# Antibody Fv variants against a CpXC domain-containing protein

Target, a CpXC domain-containing protein: MIPFENTWPYERIGQDVYVTSCPFCHAANVLLPLKLKDLSELREGVKKLLVFPCCRNKETLVDADQDYLLAGRPLRRYGKE

Starting Fv, numbered sequentially along each chain: VH: QVQLQESGPGLVKPSETLSLTCTVSGFSVSKSAWHWVRQAPGKGLEWLGVILSDGDTDYNTPFTSRLTISVDTSKNQFSLKLSSVTAADTAVYYCARQGDSVILHWGQGTLVTVSS VL: EIVLTQSPDFQSVTPKEKVTITCRASQSISLFLHWYQQKPDQSPKLLIKHASTLLSGIPSRFSGSGSGTDFTLTINSLEAEDAATYYCQQDFTGLITFGQGTKLEIK

Modelled complex:
């Protein structure tokens, strides 16, 4: 079961992976340094360090599904802020 | 307009600590990530590290034991300290701002010579 | 560590000619390759981000292409002011690296 607080939504456009908003700096439409192969490897249990290029904040991803990236710690604050 | 200016001693003795400050104008130092990059005379660019808006840092591997990057928000500055310097640390040092997902704005650079 | 290898290290070129500089990454970096120009005694200037996106104010004679491991910077009609050293840079991982540089001189 994926804790909601550890999830962040992503989008795919072709081979590219984006987030509509950075969880750290809130920059819009950030191209992530991930390939579709990286998403497959995450589902196979390979952890990957993600550096958000908008702000250089980093997070270890531990899983992904077709809608969400999963981190090893909360990416969301309690409730909406 | 964002401007960055490096300052500090141009001459540092071997084994001592190289200390530089980058003064930022036109942007809040607390609202971005900030890089240090250096270039030895006649050589290429070498990334040293970055300090994030929350104060977290990432350093290039060869420098993890000698490099400290810090921020002074009251002066809108960030700083570099490189300990135990040798002649190999002689270089032009640049500060730079992360913007638009890239290293976007650069200072003019300042030459630091390590010599007896 | 991702190593970026540029080719050539040095090139002497005639104005109006097409110049091609390559950058090869030691592993795939997707689109996360950026090109800088550095003129003598100046700080680096970003020309192209994410392999092919030209920054505002950069002349259209500059273009970039590639993805994965092989990237190219092209100057379609060289001008005298383009004499400089060019660097590629990657930020696909948390460790930022630069290529060794390519120096262009005018004949």
């Amino acid at each position: 079961m994926i804790p909601f607080e550890n999830t962040w939504p992503y989008e795919r456009i072709g081979q590219d992976v984006y987030v509509t908003s950075c969880p750290f700096c809130h920059a819009a439409n950030v191209l992530l340094p991930l390939k579709l192969k990286d998403l497959s490897e995450l589902r196979e249990g390979v952890k990957k360090l993600l550096v958000f290029p908008c702000c250089r904040n980093k997070e270890t991803l531990v899983d992904a599904d077709q809608d969400y990236l999963l981190a090893g710690r909360p990416l969301r604050r309690y409730g909406k802020e | 307009q964002v401007q960055l200016q490096e300052s500090g001693p141009g001459l540092v003795k071997p084994s001592e600590t190289l200390s530089l400050t980058c003064t930022v104008s036109g942007f809040s130092v607390s609202k971005s990530a900030w890089h240090w990059v250096r270039q030895a005379p006649g050589k290429g660019l070498e990334w040293l590290g970055v300090i994030l808006s929350d104060g977290d840092t990432d350093y290039n591997t060869p420098f993890t034991s000698r490099l400290t990057i810090s921020v002074d928000t009251s002066k809108n500055q960030f700083s570099l300290k490189l300990s135990s310097v040798t002649a190999a640390d002689t270089a032009v040092y640049y500060c730079a701002r992360q913007g638009d997902s890239v290293i976007l704005h650069w200072g003019q650079g300042t030459l630091v010579t390590v010599s007896s | 560590e991702i190593v970026l290898t540029q080719s050539p290290d040095f090139q002497s070129v005639t104005p109006k000619e097409k110049v091609t500089i390559t950058c090869r990454a030691s592993q795939s970096i997707s689109l996360f390759l950026h090109w800088y120009q550095q003129k003598p005694d100046q700080s680096p200037k970003l020309l192209i981000k994410h392999a092919s996106t030209l920054l505002s104010g950069i002349p259209s004679r500059f273009s970039g292409s590639g993805s994965g491991t092989d990237f190219t910077l092209t100057i379609n009609s060289l001008e005298a002011e383009d004499a400089a050293t060019y660097y590629c840079q990657q930020d696909f991982t948390g460790l930022i690296t630069f290529g060794q540089g390519t120096k262009l001189e005018i004949k």

Every structure and binding outcome described here comes from computation, and none from experiment.

Trial 1. VH S101G reduces predicted binding relative to the starting Fv, which remains the working design. The serine, in CDR-H3, rests against target P53. Glycine removes that side chain and makes the backbone more flexible, either of which could matter, but the variant cannot be placed reliably enough to tell.

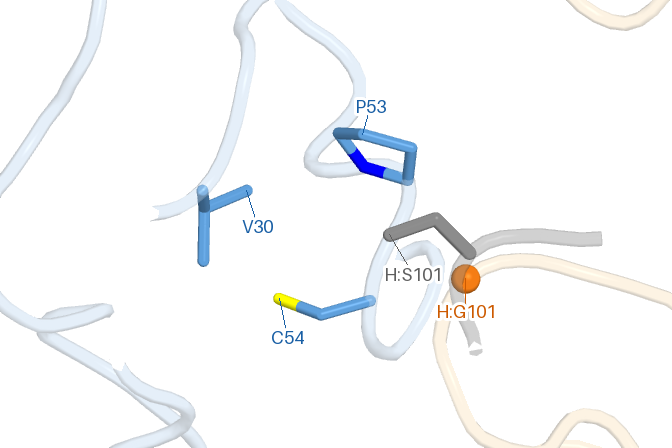
VH S101G with target V30, P53 and C54, showing the old side chain in gray, the new one in orange and target residues in blue. Throughout, dashed lines are the polar contacts of just the one model drawn; only those that persist from model to model count as bonds in the text.

Trial 2. With VL S30Y, predicted binding is reduced, and the change is dropped. This CDR-L1 serine only grazes target K35. A large aromatic ring may be hard to accommodate at this edge of the interface, though the variant's pose is too uncertain to show a cause.

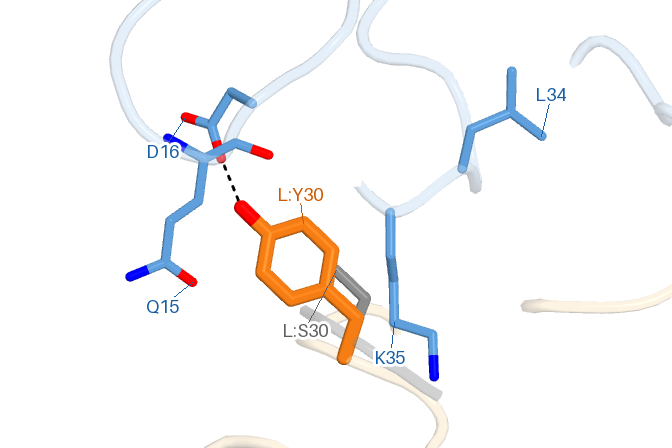
VL S30Y with target Q15, D16, L34 and K35.

Trial 3. VL D91N greatly reduces predicted binding, so the aspartate stays. It sits in CDR-L3 and makes only marginal contact with target R56. Asparagine is similar in size but neutral, which suggests that a negative charge near the arginine matters more than the slight contact implies. No dependable pose is available to check this.

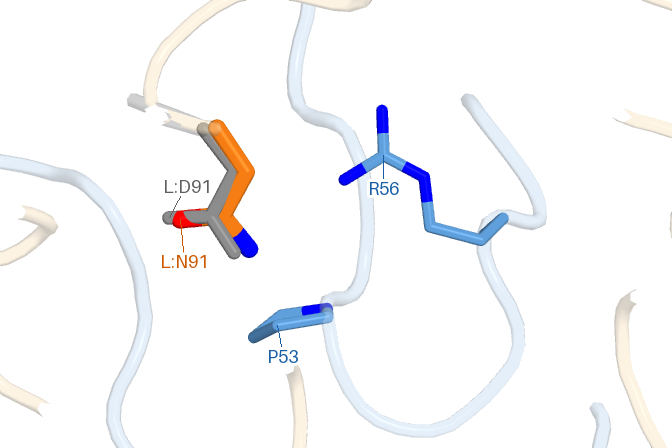
VL D91N laid onto the earlier design's pose, with target P53 and R56.

Trial 4. For VH S101W, predicted binding is reduced, and the serine is retained. Tryptophan puts a bulky ring system where the serine meets target P53, and its own contacts remain unresolved. Since glycine also fares worse, this position may prefer a small side chain to either extreme.

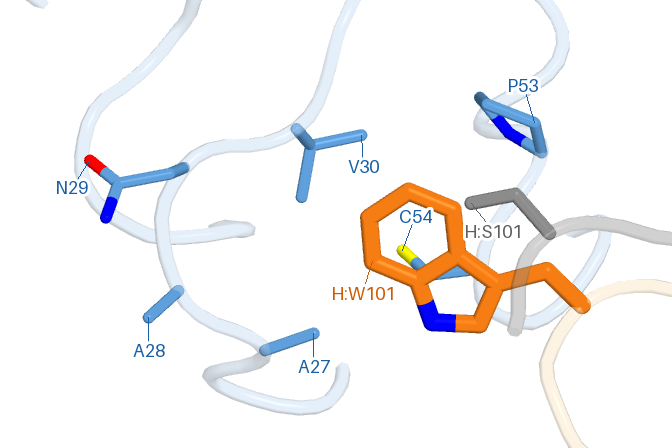
VH S101W with target A27, A28, N29, V30, P53 and C54.

Trial 5. VH Q98N greatly improves predicted binding and enters the working design. In CDR-H3, the glutamine hydrogen-bonds to the backbone of target P53 and lies against target R56. Asparagine keeps both interactions and adds a hydrogen bond to the backbone of target C54. Shortening the side chain by one methylene probably positions the same amide group better along this target loop.

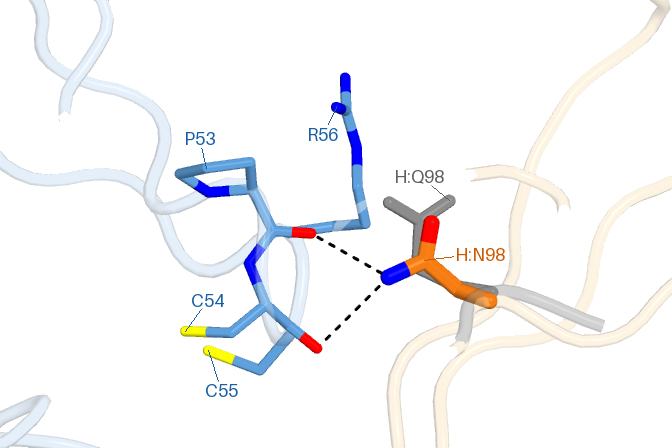
VH Q98N with target P53, C54, C55 and R56.

Trial 6. After VL L31V, predicted binding is improved, and the valine is carried forward. The CDR-L1 leucine brushes target D16 and L31, whereas valine brushes only target L31. Meanwhile, VL F92 gains contact with target L34. The benefit may therefore be indirect, with the smaller side chain letting the neighboring loop settle against the target.

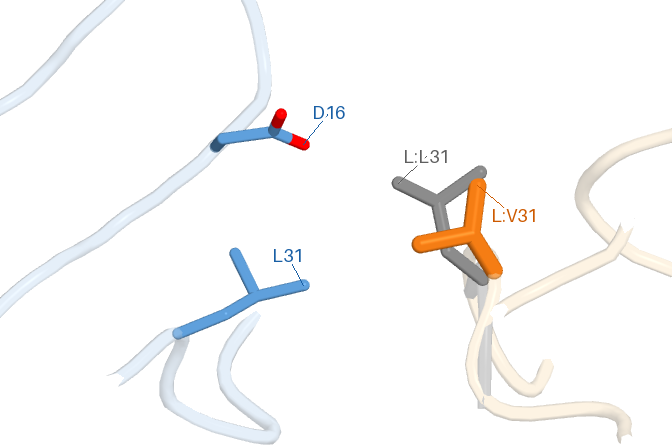
VL L31V with target D16 and L31.

Trial 7. VL F32S leaves predicted binding greatly reduced and is set aside. The CDR-L1 phenylalanine spreads across target L31, L32 and P33, while serine scarcely reaches P33. VL S30 picks up contact with target K35, but VL F92 loses it. The likely cost is the ring's coverage of a hydrophobic stretch, which a small polar group cannot supply.

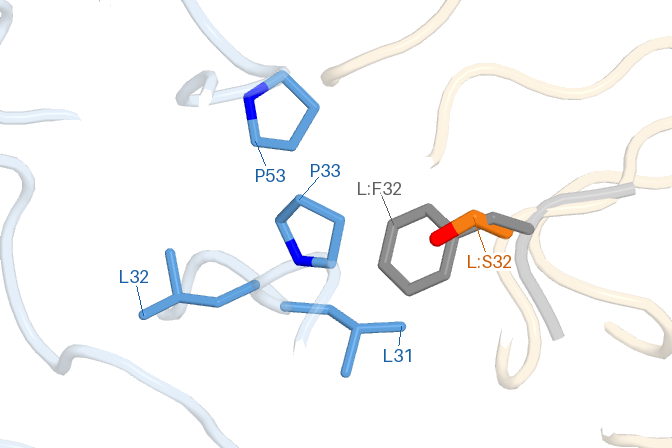
VL F32S with target L31, L32, P33 and P53.

Trial 8. With VL D91M, predicted binding is sharply reduced, so the working design stands. The aspartate now lies just within reach of target P33 and R56, and the methionine variant has no trustworthy pose. Polar and hydrophobic replacements both do badly, pointing to the missing negative charge as a plausible common cause.

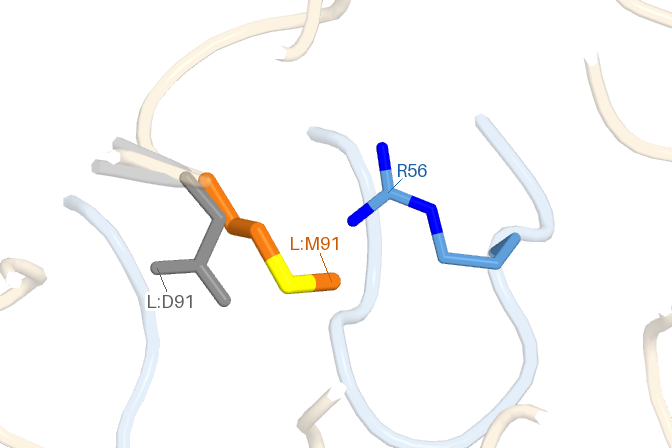
VL D91M with target R56.

Trial 9. VL H50I reduces predicted binding and is not kept. Histidine and isoleucine at this CDR-L2 position both sit against target L31, so the contacts do not explain the difference. Offering a leucine a more hydrophobic partner does not guarantee a better fit.

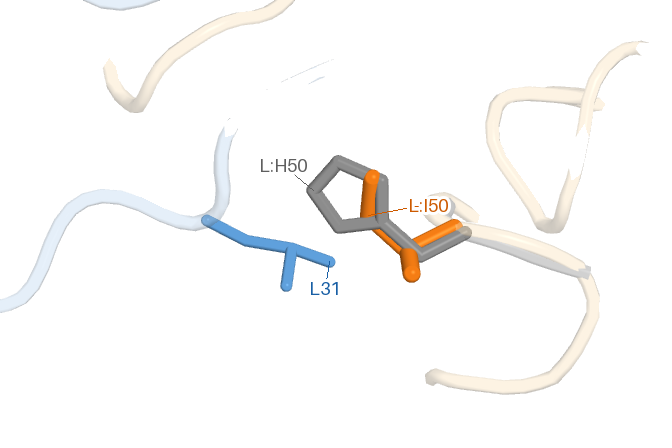
VL H50I with target L31.

Trial 10. For VL F92Y, predicted binding is reduced, and phenylalanine remains. Its ring, in CDR-L3, lies along target P33, L34 and K35. Tyrosine holds on to P33 and K35 and adds a hydrogen bond to target D38, but loses L34. A hydrogen bond must compete with water, and this one may not repay the lost hydrophobic packing.

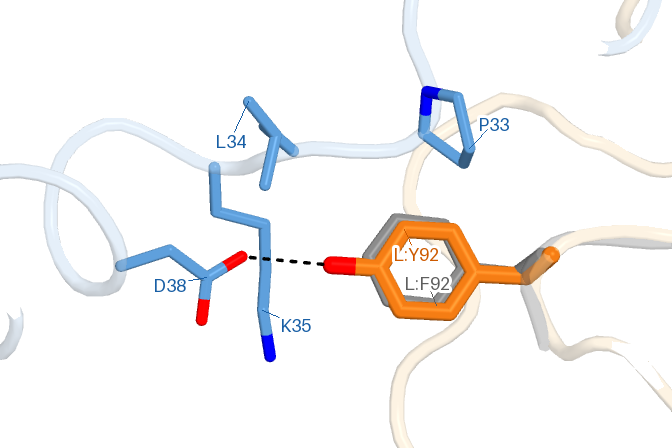
VL F92Y with target P33, L34, K35 and D38.

Trial 11. VH D58W greatly reduces predicted binding and is discarded. The CDR-H2 aspartate both touches target K58 and forms a salt bridge with it. Tryptophan contacts target K58 and L49 but cannot pair with the lysine's charge. A salt bridge appears between VL D91 and target R56, yet apparently neither it nor the added packing compensates.

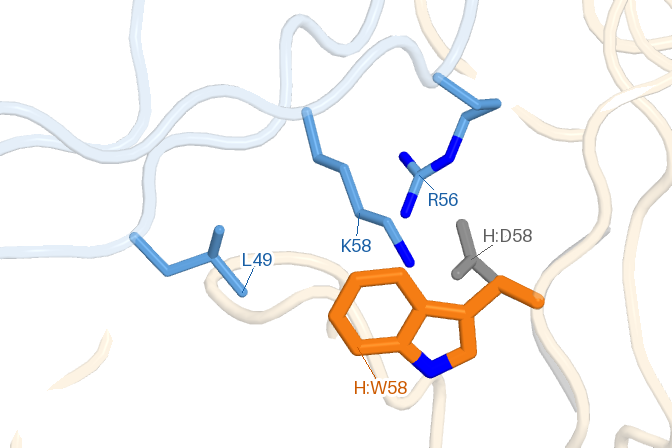
VH D58W with target L49, R56 and K58.

Trial 12. With VH D58N, predicted binding is greatly reduced, and the aspartate again stays. Asparagine loses the salt bridge to target K58 and makes no lasting target contact. Target R56 gains hydrogen bonds from VH N98 and the backbone of VH S101, along with packing from VL D91, without offsetting the loss. Because size hardly changes, this implicates charge more clearly than tryptophan does.

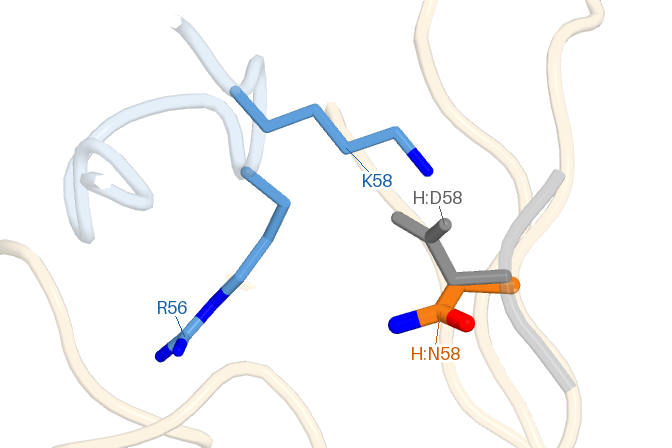
VH D58N with target R56 and K58.

Trial 13. VH L52S improves predicted binding and joins the working design. Serine preserves the CDR-H2 leucine's contacts with target R56 and N57 and adds a hydrogen bond to N57. Nearby, VH A33 meets target C55, VH V50 meets target R56, and the backbones of VH S53 and target C55 form a hydrogen bond. The smaller, polar side chain seems to let the surfaces draw closer.

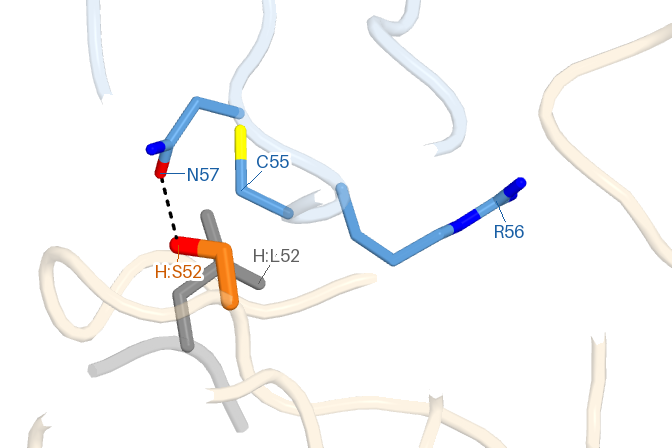
VH L52S with target C55, R56 and N57.

Trial 14. VH D54N leaves predicted binding essentially unchanged and is not adopted. Either residue at this CDR-H2 position rests against target N57 and hydrogen-bonds to it through both backbone and side chain. The salt bridge between VH D56 and target K58 disappears, suggesting that it matters less than the one from VH D58.

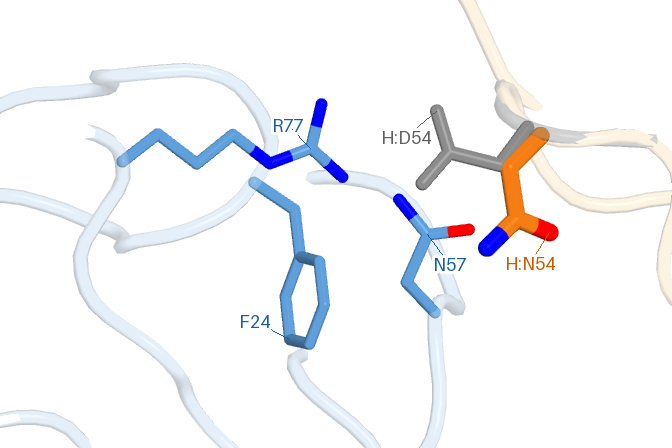
VH D54N with target F24, N57 and R77.

Trial 15. After VH D54Y, predicted binding is about the same, so the working design keeps its aspartate. Tyrosine gives up the side-chain hydrogen bond to target N57 while retaining the packing and the backbone bond. It also leans on target F24 and hydrogen-bonds to that residue's backbone. The gains and losses may cancel, or the side chain may simply contribute little.

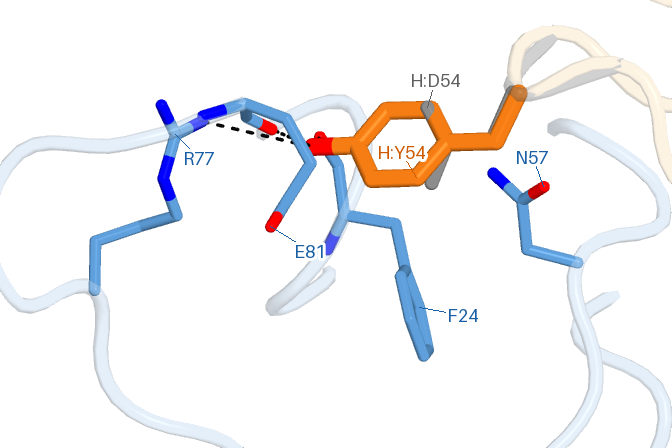
VH D54Y with target F24, N57, R77 and E81.

Trial 16. VH D58N, now in a working design that includes VH S52, again greatly reduces predicted binding and is rejected. The aspartate's packing and salt bridge with target K58 dwindle to a glancing contact. The added interactions around CDR-H2 do not appear to make this charge pair dispensable.

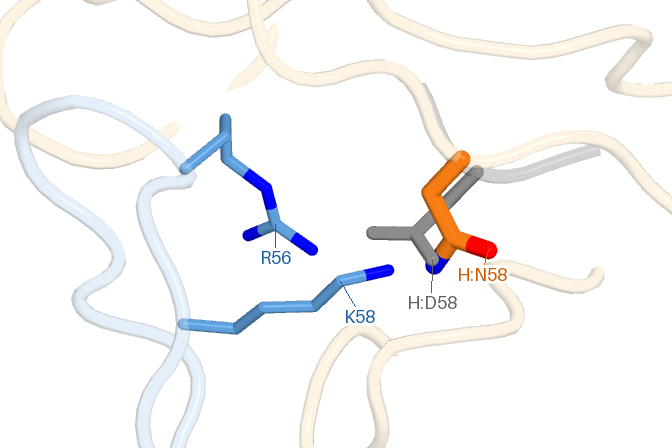
VH D58N with target R56 and K58.

The best design overall combines VH L52S/Q98N with VL L31V. Its predicted binding is greatly improved over the start, and its interface is modelled with confidence.

Final Fv: VH: QVQLQESGPGLVKPSETLSLTCTVSGFSVSKSAWHWVRQAPGKGLEWLGVISSDGDTDYNTPFTSRLTISVDTSKNQFSLKLSSVTAADTAVYYCARNGDSVILHWGQGTLVTVSS VL: EIVLTQSPDFQSVTPKEKVTITCRASQSISVFLHWYQQKPDQSPKLLIKHASTLLSGIPSRFSGSGSGTDFTLTINSLEAEDAATYYCQQDFTGLITFGQGTKLEIK

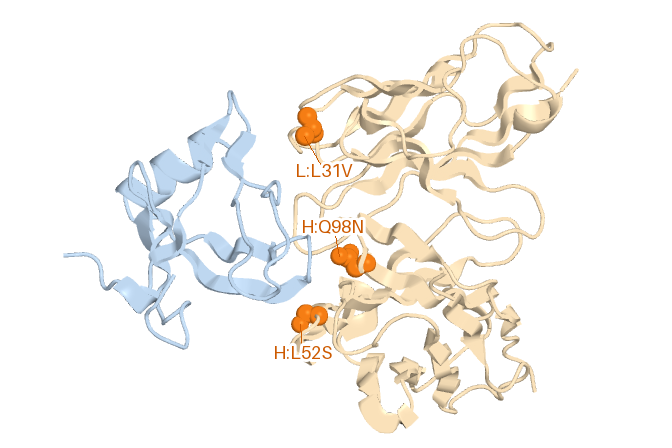
The whole final complex, with the target in pale blue, the binder in pale orange and the side chains that differ from the start as orange spheres.

The predictions favor a binder that meets two stretches of this target with different chemistry. Along target P53 to K58, they favor compact polar side chains: asparagine at VH 98 to bond with the backbone of target P53 and C54, serine at VH 52 to engage target N57, and serine at VH 101 beside target P53. They strongly favor aspartate at VH 58, opposite target K58, and at VL 91, near target R56, although the structural reason for the latter is less certain. VH 54 is more tolerant, accepting aspartate, asparagine or tyrosine.

Along target L31 to K35, the predictions favor rings, with phenylalanine at VL 32 and VL 92 and histidine at VL 50. At the margin, they prefer valine to leucine at VL 31.

The changes they most disfavor are removing the charge at VH 58 or VL 91 and trading the ring at VL 32 for serine. They also argue against tyrosine at VL 30 or VL 92, isoleucine at VL 50, and glycine or tryptophan at VH 101.